Client: The target is the RNA polymerase alpha subunit from seed plants: MIWNELKTAESSPRWKCLESRTDSKRSHYGRFSISPLLKGQANTLAIAIRKTLLQEVKGTYITYARFQKNILHEYSSIIGIKESVHDILMNLKQIVLRSELYGIHEASICTVGPKNVTAQDIILPSSIQIIDDTQHIASLTKRIPFNVTLKIEKKKRYTIENMKQPKDIFFPIDGVSLPVQNVNFSIYSYKSSDNIQEMLIFEIWTNGGLTPRETIYEACWSLLDLIIPLLCVEQNIKNSQKKPNPLSLVTKDRNKKKIGRRVT

The starting minibinder is: SPKEKLRLLRRIAEEFAREYEERGGRGSERIEFMLDEFDDKYDEVFGAIDDDDIDEDDIIDVLIFYILFFLVIVRL

The predicted pose of the binder on its target:
Amino acid sequence: MIWNELKTAESSPRWKCLESRTDSKRSHYGRFSISPLLKGQANTLAIAIRKTLLQEVKGTYITYARFQKNILHEYSSIIGIKESVHDILMNLKQIVLRSELYGIHEASICTVGPKNVTAQDIILPSSIQIIDDTQHIASLTKRIPFNVTLKIEKKKRYTIENMKQPKDIFFPIDGVSLPVQNVNFSIYSYKSSDNIQEMLIFEIWTNGGLTPRETIYEACWSLLDLIIPLLCVEQNIKNSQKKPNPLSLVTKDRNKKKIGRRVT
Amino acid sequence: SPKEKLRLLRRIAEEFAREYEERGGRGSERIEFMLDEFDDKYDEVFGAIDDDDIDEDDIIDVLIFYILFFLVIVRL
Repeated sequence: MIWNELKTAESSPRWKCLESRTDSKRSHYGRFSISPLLKGQANTLAIAIRKTLLQEVKGTYITYARFQKNILHEYSSIIGIKESVHDILMNLKQIVLRSELYGIHEASICTVGPKNVTAQDIILPSSIQIIDDTQHIASLTKRIPFNVTLKIEKKKRYTIENMKQPKDIFFPIDGVSLPVQNVNFSIYSYKSSDNIQEMLIFEIWTNGGLTPRETIYEACWSLLDLIIPLLCVEQNIKNSQKKPNPLSLVTKDRNKKKIGRRVT
Repeated sequence: SPKEKLRLLRRIAEEFAREYEERGGRGSERIEFMLDEFDDKYDEVFGAIDDDDIDEDDIIDVLIFYILFFLVIVRL
């Protein structure tokens, strides 16, 4: 077969999910394979994807909270609530969210004690889901109102830092949600036909803000989004040497099927 | 949009394949075969995007193909 000499053309790499399990609401595991790869290709691909999984795949999180009037600073005590404002903010930070939409969203808690307030008590837009609704927020020991306004955000890579609200209105919750907790990869070599081929195995742990499969999808797009501008610069240089777009359909290669595919 | 990005990536890949053919001819058969494999996956993905029955693994296959093509194969 002609393309046996080219070593990369025996078959295109295939992605497979080998194992997927949920160990807890906050611990999701996936094991995936990519094969066949030529010798050396698995390592380059693995390093790029792992780095992107850990650094560029971002989740959804609570960025600000506003409490009832008369809360002046983070270490305030509130009569009828066991936790300080600081404790409540730290509990809110632990909430894992999913959102399909980028940008800033608003949610609220409106309840009356005595009760233990959990993530289940958050009133969310329909586009946002809580992964673990048992996350503790506050212990109300008296029959008091507990009204909190929340800002929720899913940031794009080039998001400008939001201007901070006045301290007596909104309290910031620092940190960026990174749903990927750990990534391991393994590379296995094997002989197929006359070539050495590689199988790349990924293991991905997430907190449920994204599934391991979803993190791969997002990582692949993040890599391609990084590459596209660089390719467009090279393309502009080469386009000064090519015929205009309509003529490119006429300058078809030996396979008219590819040109016809672009029409679809 | 994802479809526009995939179309751009395909156009760029085709132009790399054509340039490679102009330089050596026989190397283009490998790249042409990879682009034919992509055409089959591309049609599947675009058809699935218009239909209810999108297989995310097939989308990931297409994305991994482009990553491999541009970062690993072409840069080598």

Consultant: Every structure and binding effect discussed here is computed, not measured.

Client: What happens with R7L and F16Y in the binder's first helix?

Consultant: Predicted affinity hardly changes, so the starting design remains the reference. R7 only grazes target R262, and leucine makes no lasting contact. F16 rests against target L231, whereas the more polar tyrosine merely brushes Q235.

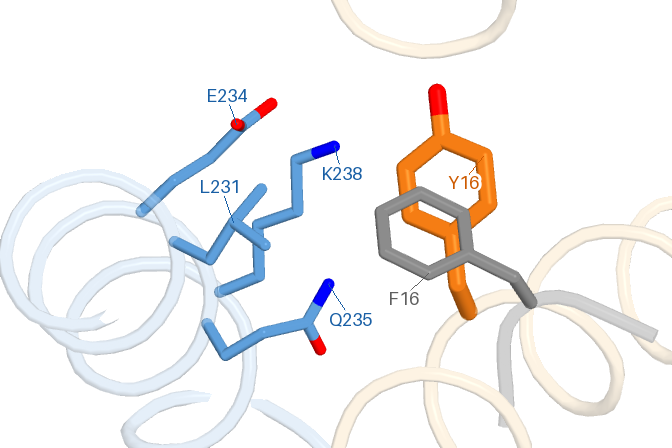
F16Y near target L231, E234, Q235 and K238, with the old side chain gray, the new one orange and target residues blue. Only one of the repeated predictions is pictured each time, with dashes for its possible hydrogen bonds; a bond that most other predictions lack is treated as absent in the text.

Client: How about L6Q with D40F?

Consultant: The calculation strongly disfavors this variant. Binder L6 lies against target W221, a contact glutamine loses. Position 40, in the second helix, stays off the target either way. Losing hydrophobic cover on the tryptophan is a plausible cause, though D40F may contribute.

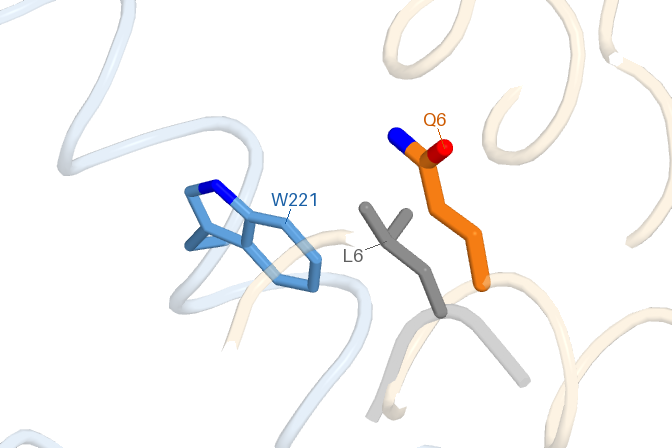
L6Q beside target W221.

Client: And I59V with D61E, in the third helix?

Consultant: Predicted affinity is essentially level, and the reference stays. Valine keeps isoleucine's contact with target Y217. The longer glutamate preserves the hydrogen bond to target W15's backbone, lies against R14 and W15, and forms a salt bridge with R14. Meanwhile, binder K5 loses its salt bridge to target D225, so gains and losses may cancel.

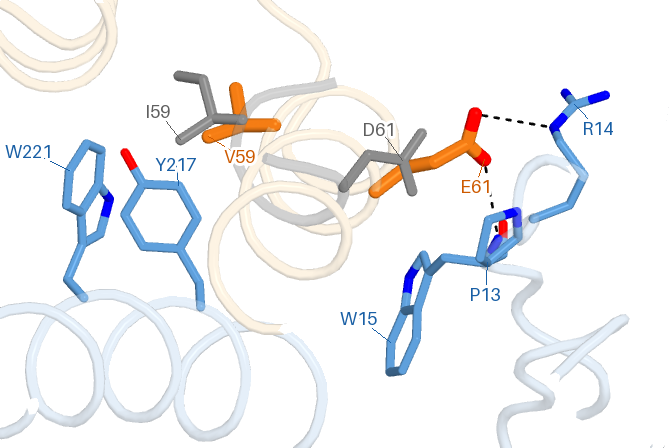
D61E and I59V with target P13, R14, W15, Y217 and W221.

Client: What if D61E is paired with F65K?

Consultant: Predicted affinity increases, making this the new reference. E61 again lies against target R14 and W15 and keeps the backbone hydrogen bond. F65 has no stable target contact, but lysine hydrogen-bonds to target S12. Polar side chains seem to suit this loop and strand, although the pair alone cannot apportion credit.

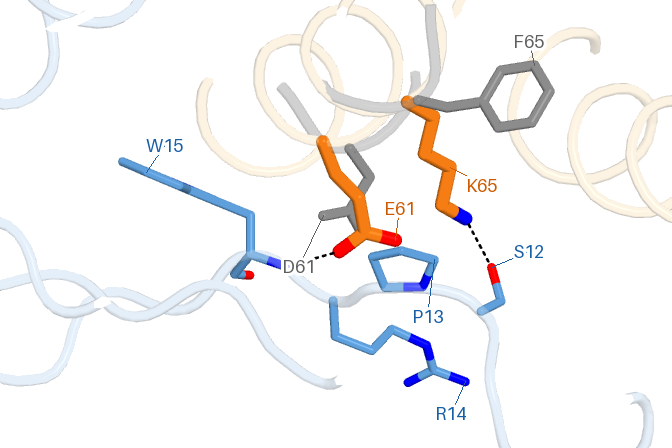
D61E and F65K with target S12, P13, R14 and W15.

Client: What do F70M and V72Q do, near the end of that helix?

Consultant: They lower predicted affinity and are dropped. Methionine retains phenylalanine's contacts with target I227 and L231, but glutamine loses valine's with Q41 and T44. Binder L68 also trades target L37 for L45. The lost valine packing could explain the decrease, as could the missing aromatic ring.

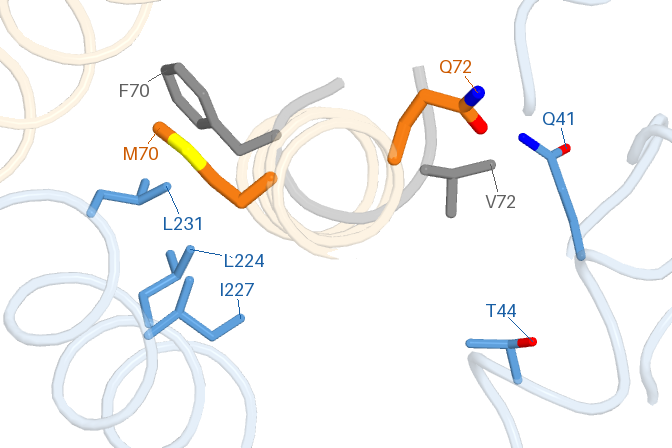
F70M and V72Q with target Q41, T44, L224, I227 and L231.

Client: What about K65I alone?

Consultant: It is disfavored by the calculation, so lysine stays. Isoleucine cannot make the side-chain hydrogen bond to target S12 and only skims S12 and P13. This single mutation suggests that lysine's reach and polar tip matter here.

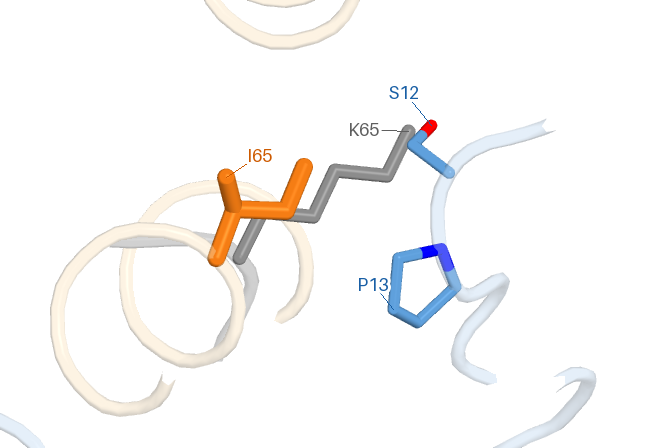
K65I beside target S12 and P13.

Client: How do E15L and G27R fare?

Consultant: The calculation has no real preference, and neither is kept. Binder E15 only brushes target Q235, and leucine has no lasting contact. Loop position 27 stays clear of the target as either glycine or arginine.

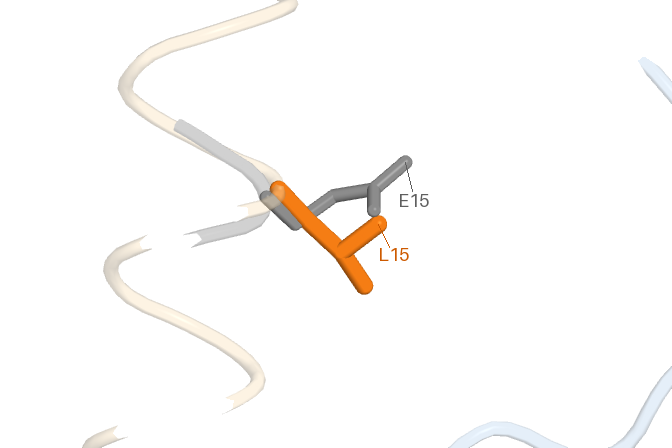
E15L, with the old binder laid onto the new pose and no target residue near enough to draw.

Client: And I12V in the first helix?

Consultant: Predicted affinity stays about the same, as the reference does. Valine meets target L231 just as isoleucine does, so the extra carbon appears dispensable.

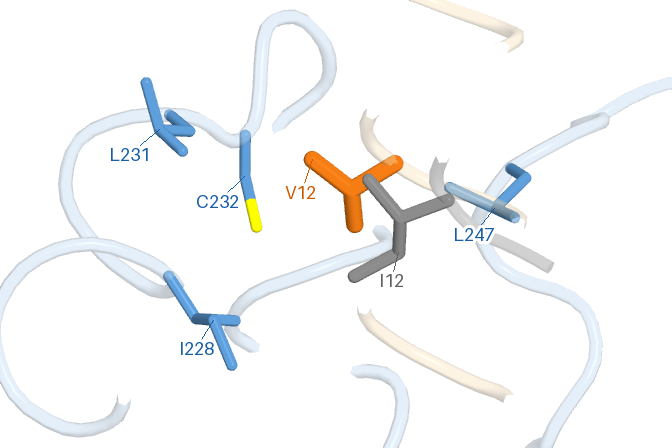
I12V with target I228, L231, C232 and L247.

Client: What comes of L6M with F70Y?

Consultant: Predicted affinity decreases sharply, and both are discarded. Methionine still touches target W221, and tyrosine still touches I227 and L231, so the contacts do not explain the drop. A hydroxyl among those hydrophobic side chains could be costly, but neither mutation is isolated.

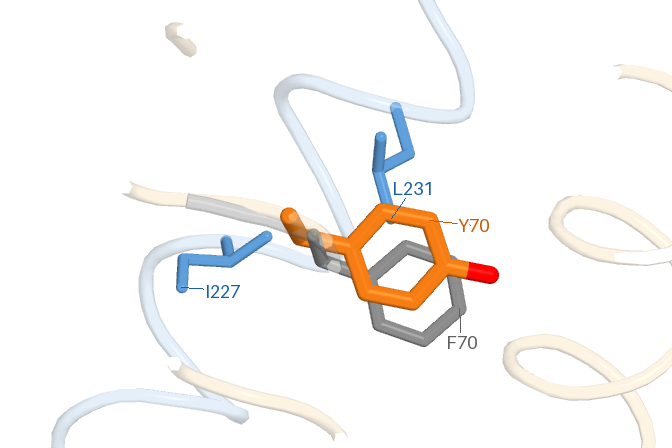
F70Y beside target I227 and L231.

Client: What about L9M?

Consultant: There is no appreciable change in predicted affinity, so leucine stays. Binder L9 sits against target L224 and I228. The flexible methionine keeps these contacts and also reaches W221, without evident benefit.

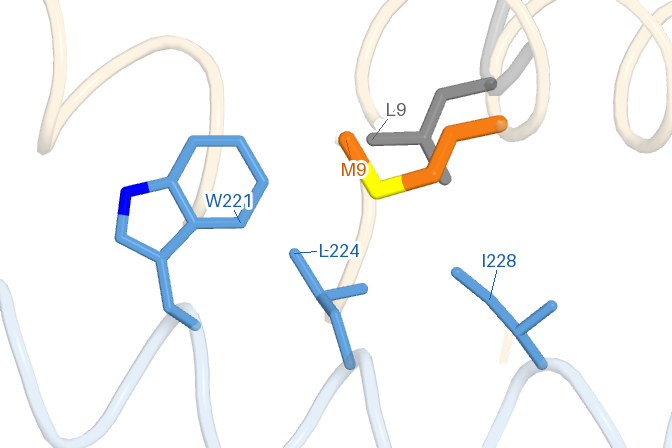
L9M with target W221, L224 and I228.

Client: How does R30V with L63I turn out?

Consultant: This variant is heavily disfavored by the calculation and set aside. In the second helix, valine meets target W3 and L6, where arginine has no lasting contact. In the third, isoleucine retains leucine's contacts with target C220, W221 and L224. These contacts leave the loss unexplained, though both new residues branch close to the backbone, which can make helices less stable.

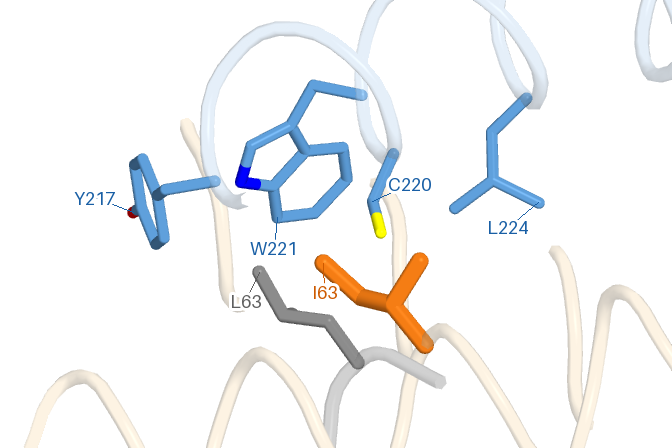
L63I with target Y217, C220, W221 and L224.

Client: And E19R with L63Q?

Consultant: The calculation favors this pair, which becomes the reference. Q63 keeps leucine's contacts with target C220, W221 and L224 and adds a hydrogen bond to the backbone of Y217. In the first helix, position 19 exchanges a salt bridge with target K238 for packing against Q235. Glutamine's ability to both pack and hydrogen-bond may help, but the credit belongs to the pair.

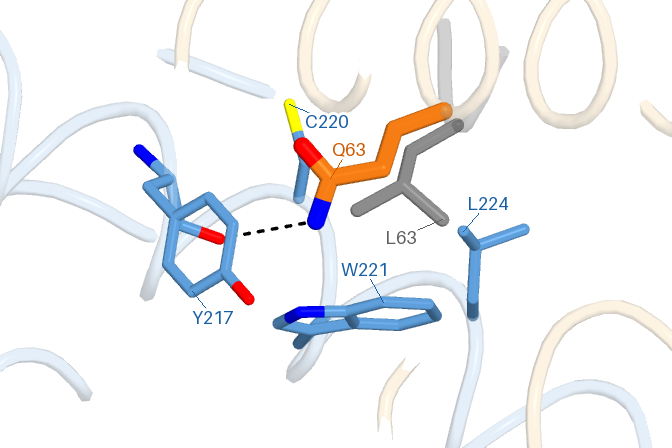
L63Q with target Y217, C220, W221 and L224.

Client: What does L6F do?

Consultant: Predicted affinity increases, and the reference now carries F6. Both leucine and phenylalanine contact target W221, and the binder shifts position. A broad aromatic ring probably fits the flat tryptophan better.

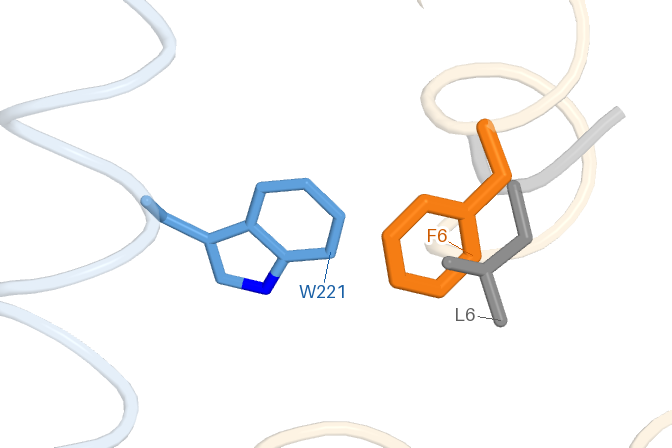
L6F beside target W221.

Client: How about K5R with V74L?

Consultant: The calculation is nearly indifferent, so neither is adopted. Arginine preserves lysine's contact with target W221 and salt bridge to D225, but approaches the similarly charged R157. Binder R19 gains a salt bridge to target E234, perhaps offsetting that. Position 74 has no stable target contact either way.

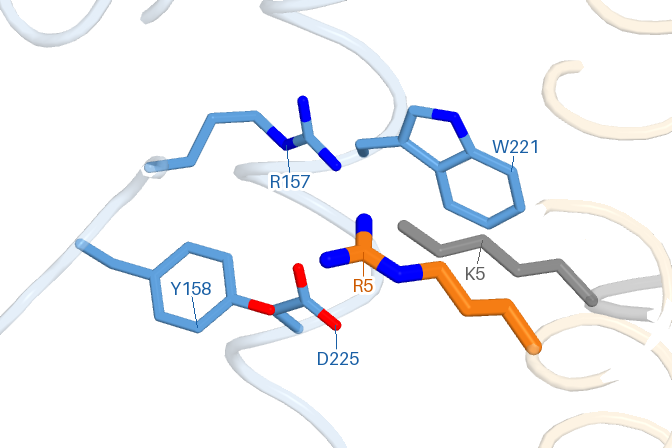
K5R with target R157, Y158, W221 and D225.

Client: And I12V together with R23E?

Consultant: Predicted affinity holds roughly steady, leaving the reference unchanged. Valine settles against target L231, which isoleucine now only grazes. Position 23, also in the first helix, stays off the target with either charge.

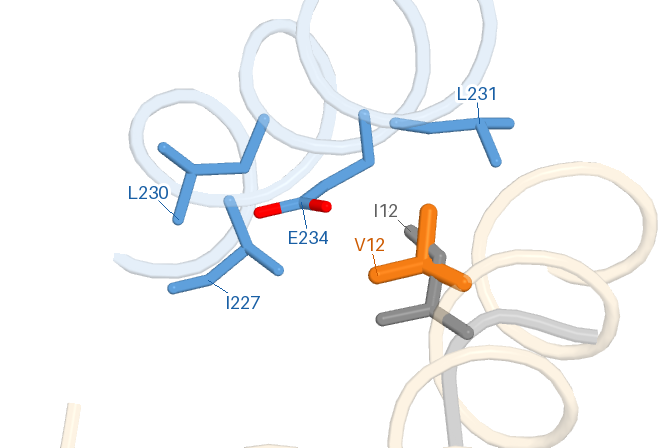
I12V with target I227, L230, L231 and E234.

Client: Which design is best overall?

Consultant: The one carrying L6F, E19R, D61E, L63Q and F65K. Its predicted affinity is far above the starting design's, and its modelled interface is confident: SPKEKFRLLRRIAEEFARRYEERGGRGSERIEFMLDEFDDKYDEVFGAIDDDDIDEDDIIEVQIKYILFFLVIVRL

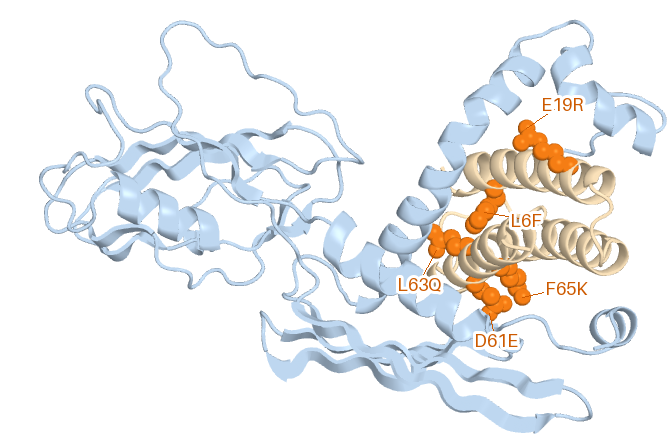
The final complex, with the target pale blue, the binder pale orange and side chains that differ from the start as orange spheres.

Client: What does this target want from a binder?

Consultant: The predictions favor a largely hydrophobic third helix with well-placed polar groups. Binder I59, I60, I64, I67, L68 and F70 cover a surface including target W15, I34, L45, Y217, L224 and I227, while V72 meets Q41. Several of these positions are never varied, so their preferences remain untested. Target W221 is best met by phenylalanine at binder position 6, with K5 and Q63 alongside.

On the polar side, the predictions favor lysine at 65, hydrogen-bonding to target S12. Acidic D57 and E61 pair with target R213 and R14, and Q63 bonds to Y217's backbone. Only F6 and K65 have their benefit supported by single mutations, while modest hydrophobic swaps at 9 and 12 matter little.

Avoid isoleucine at 65, and be wary of the disfavored pairs: L6Q with D40F, L6M with F70Y, F70M with V72Q, and R30V with L63I. Keeping or adding contacts does not by itself raise predicted affinity.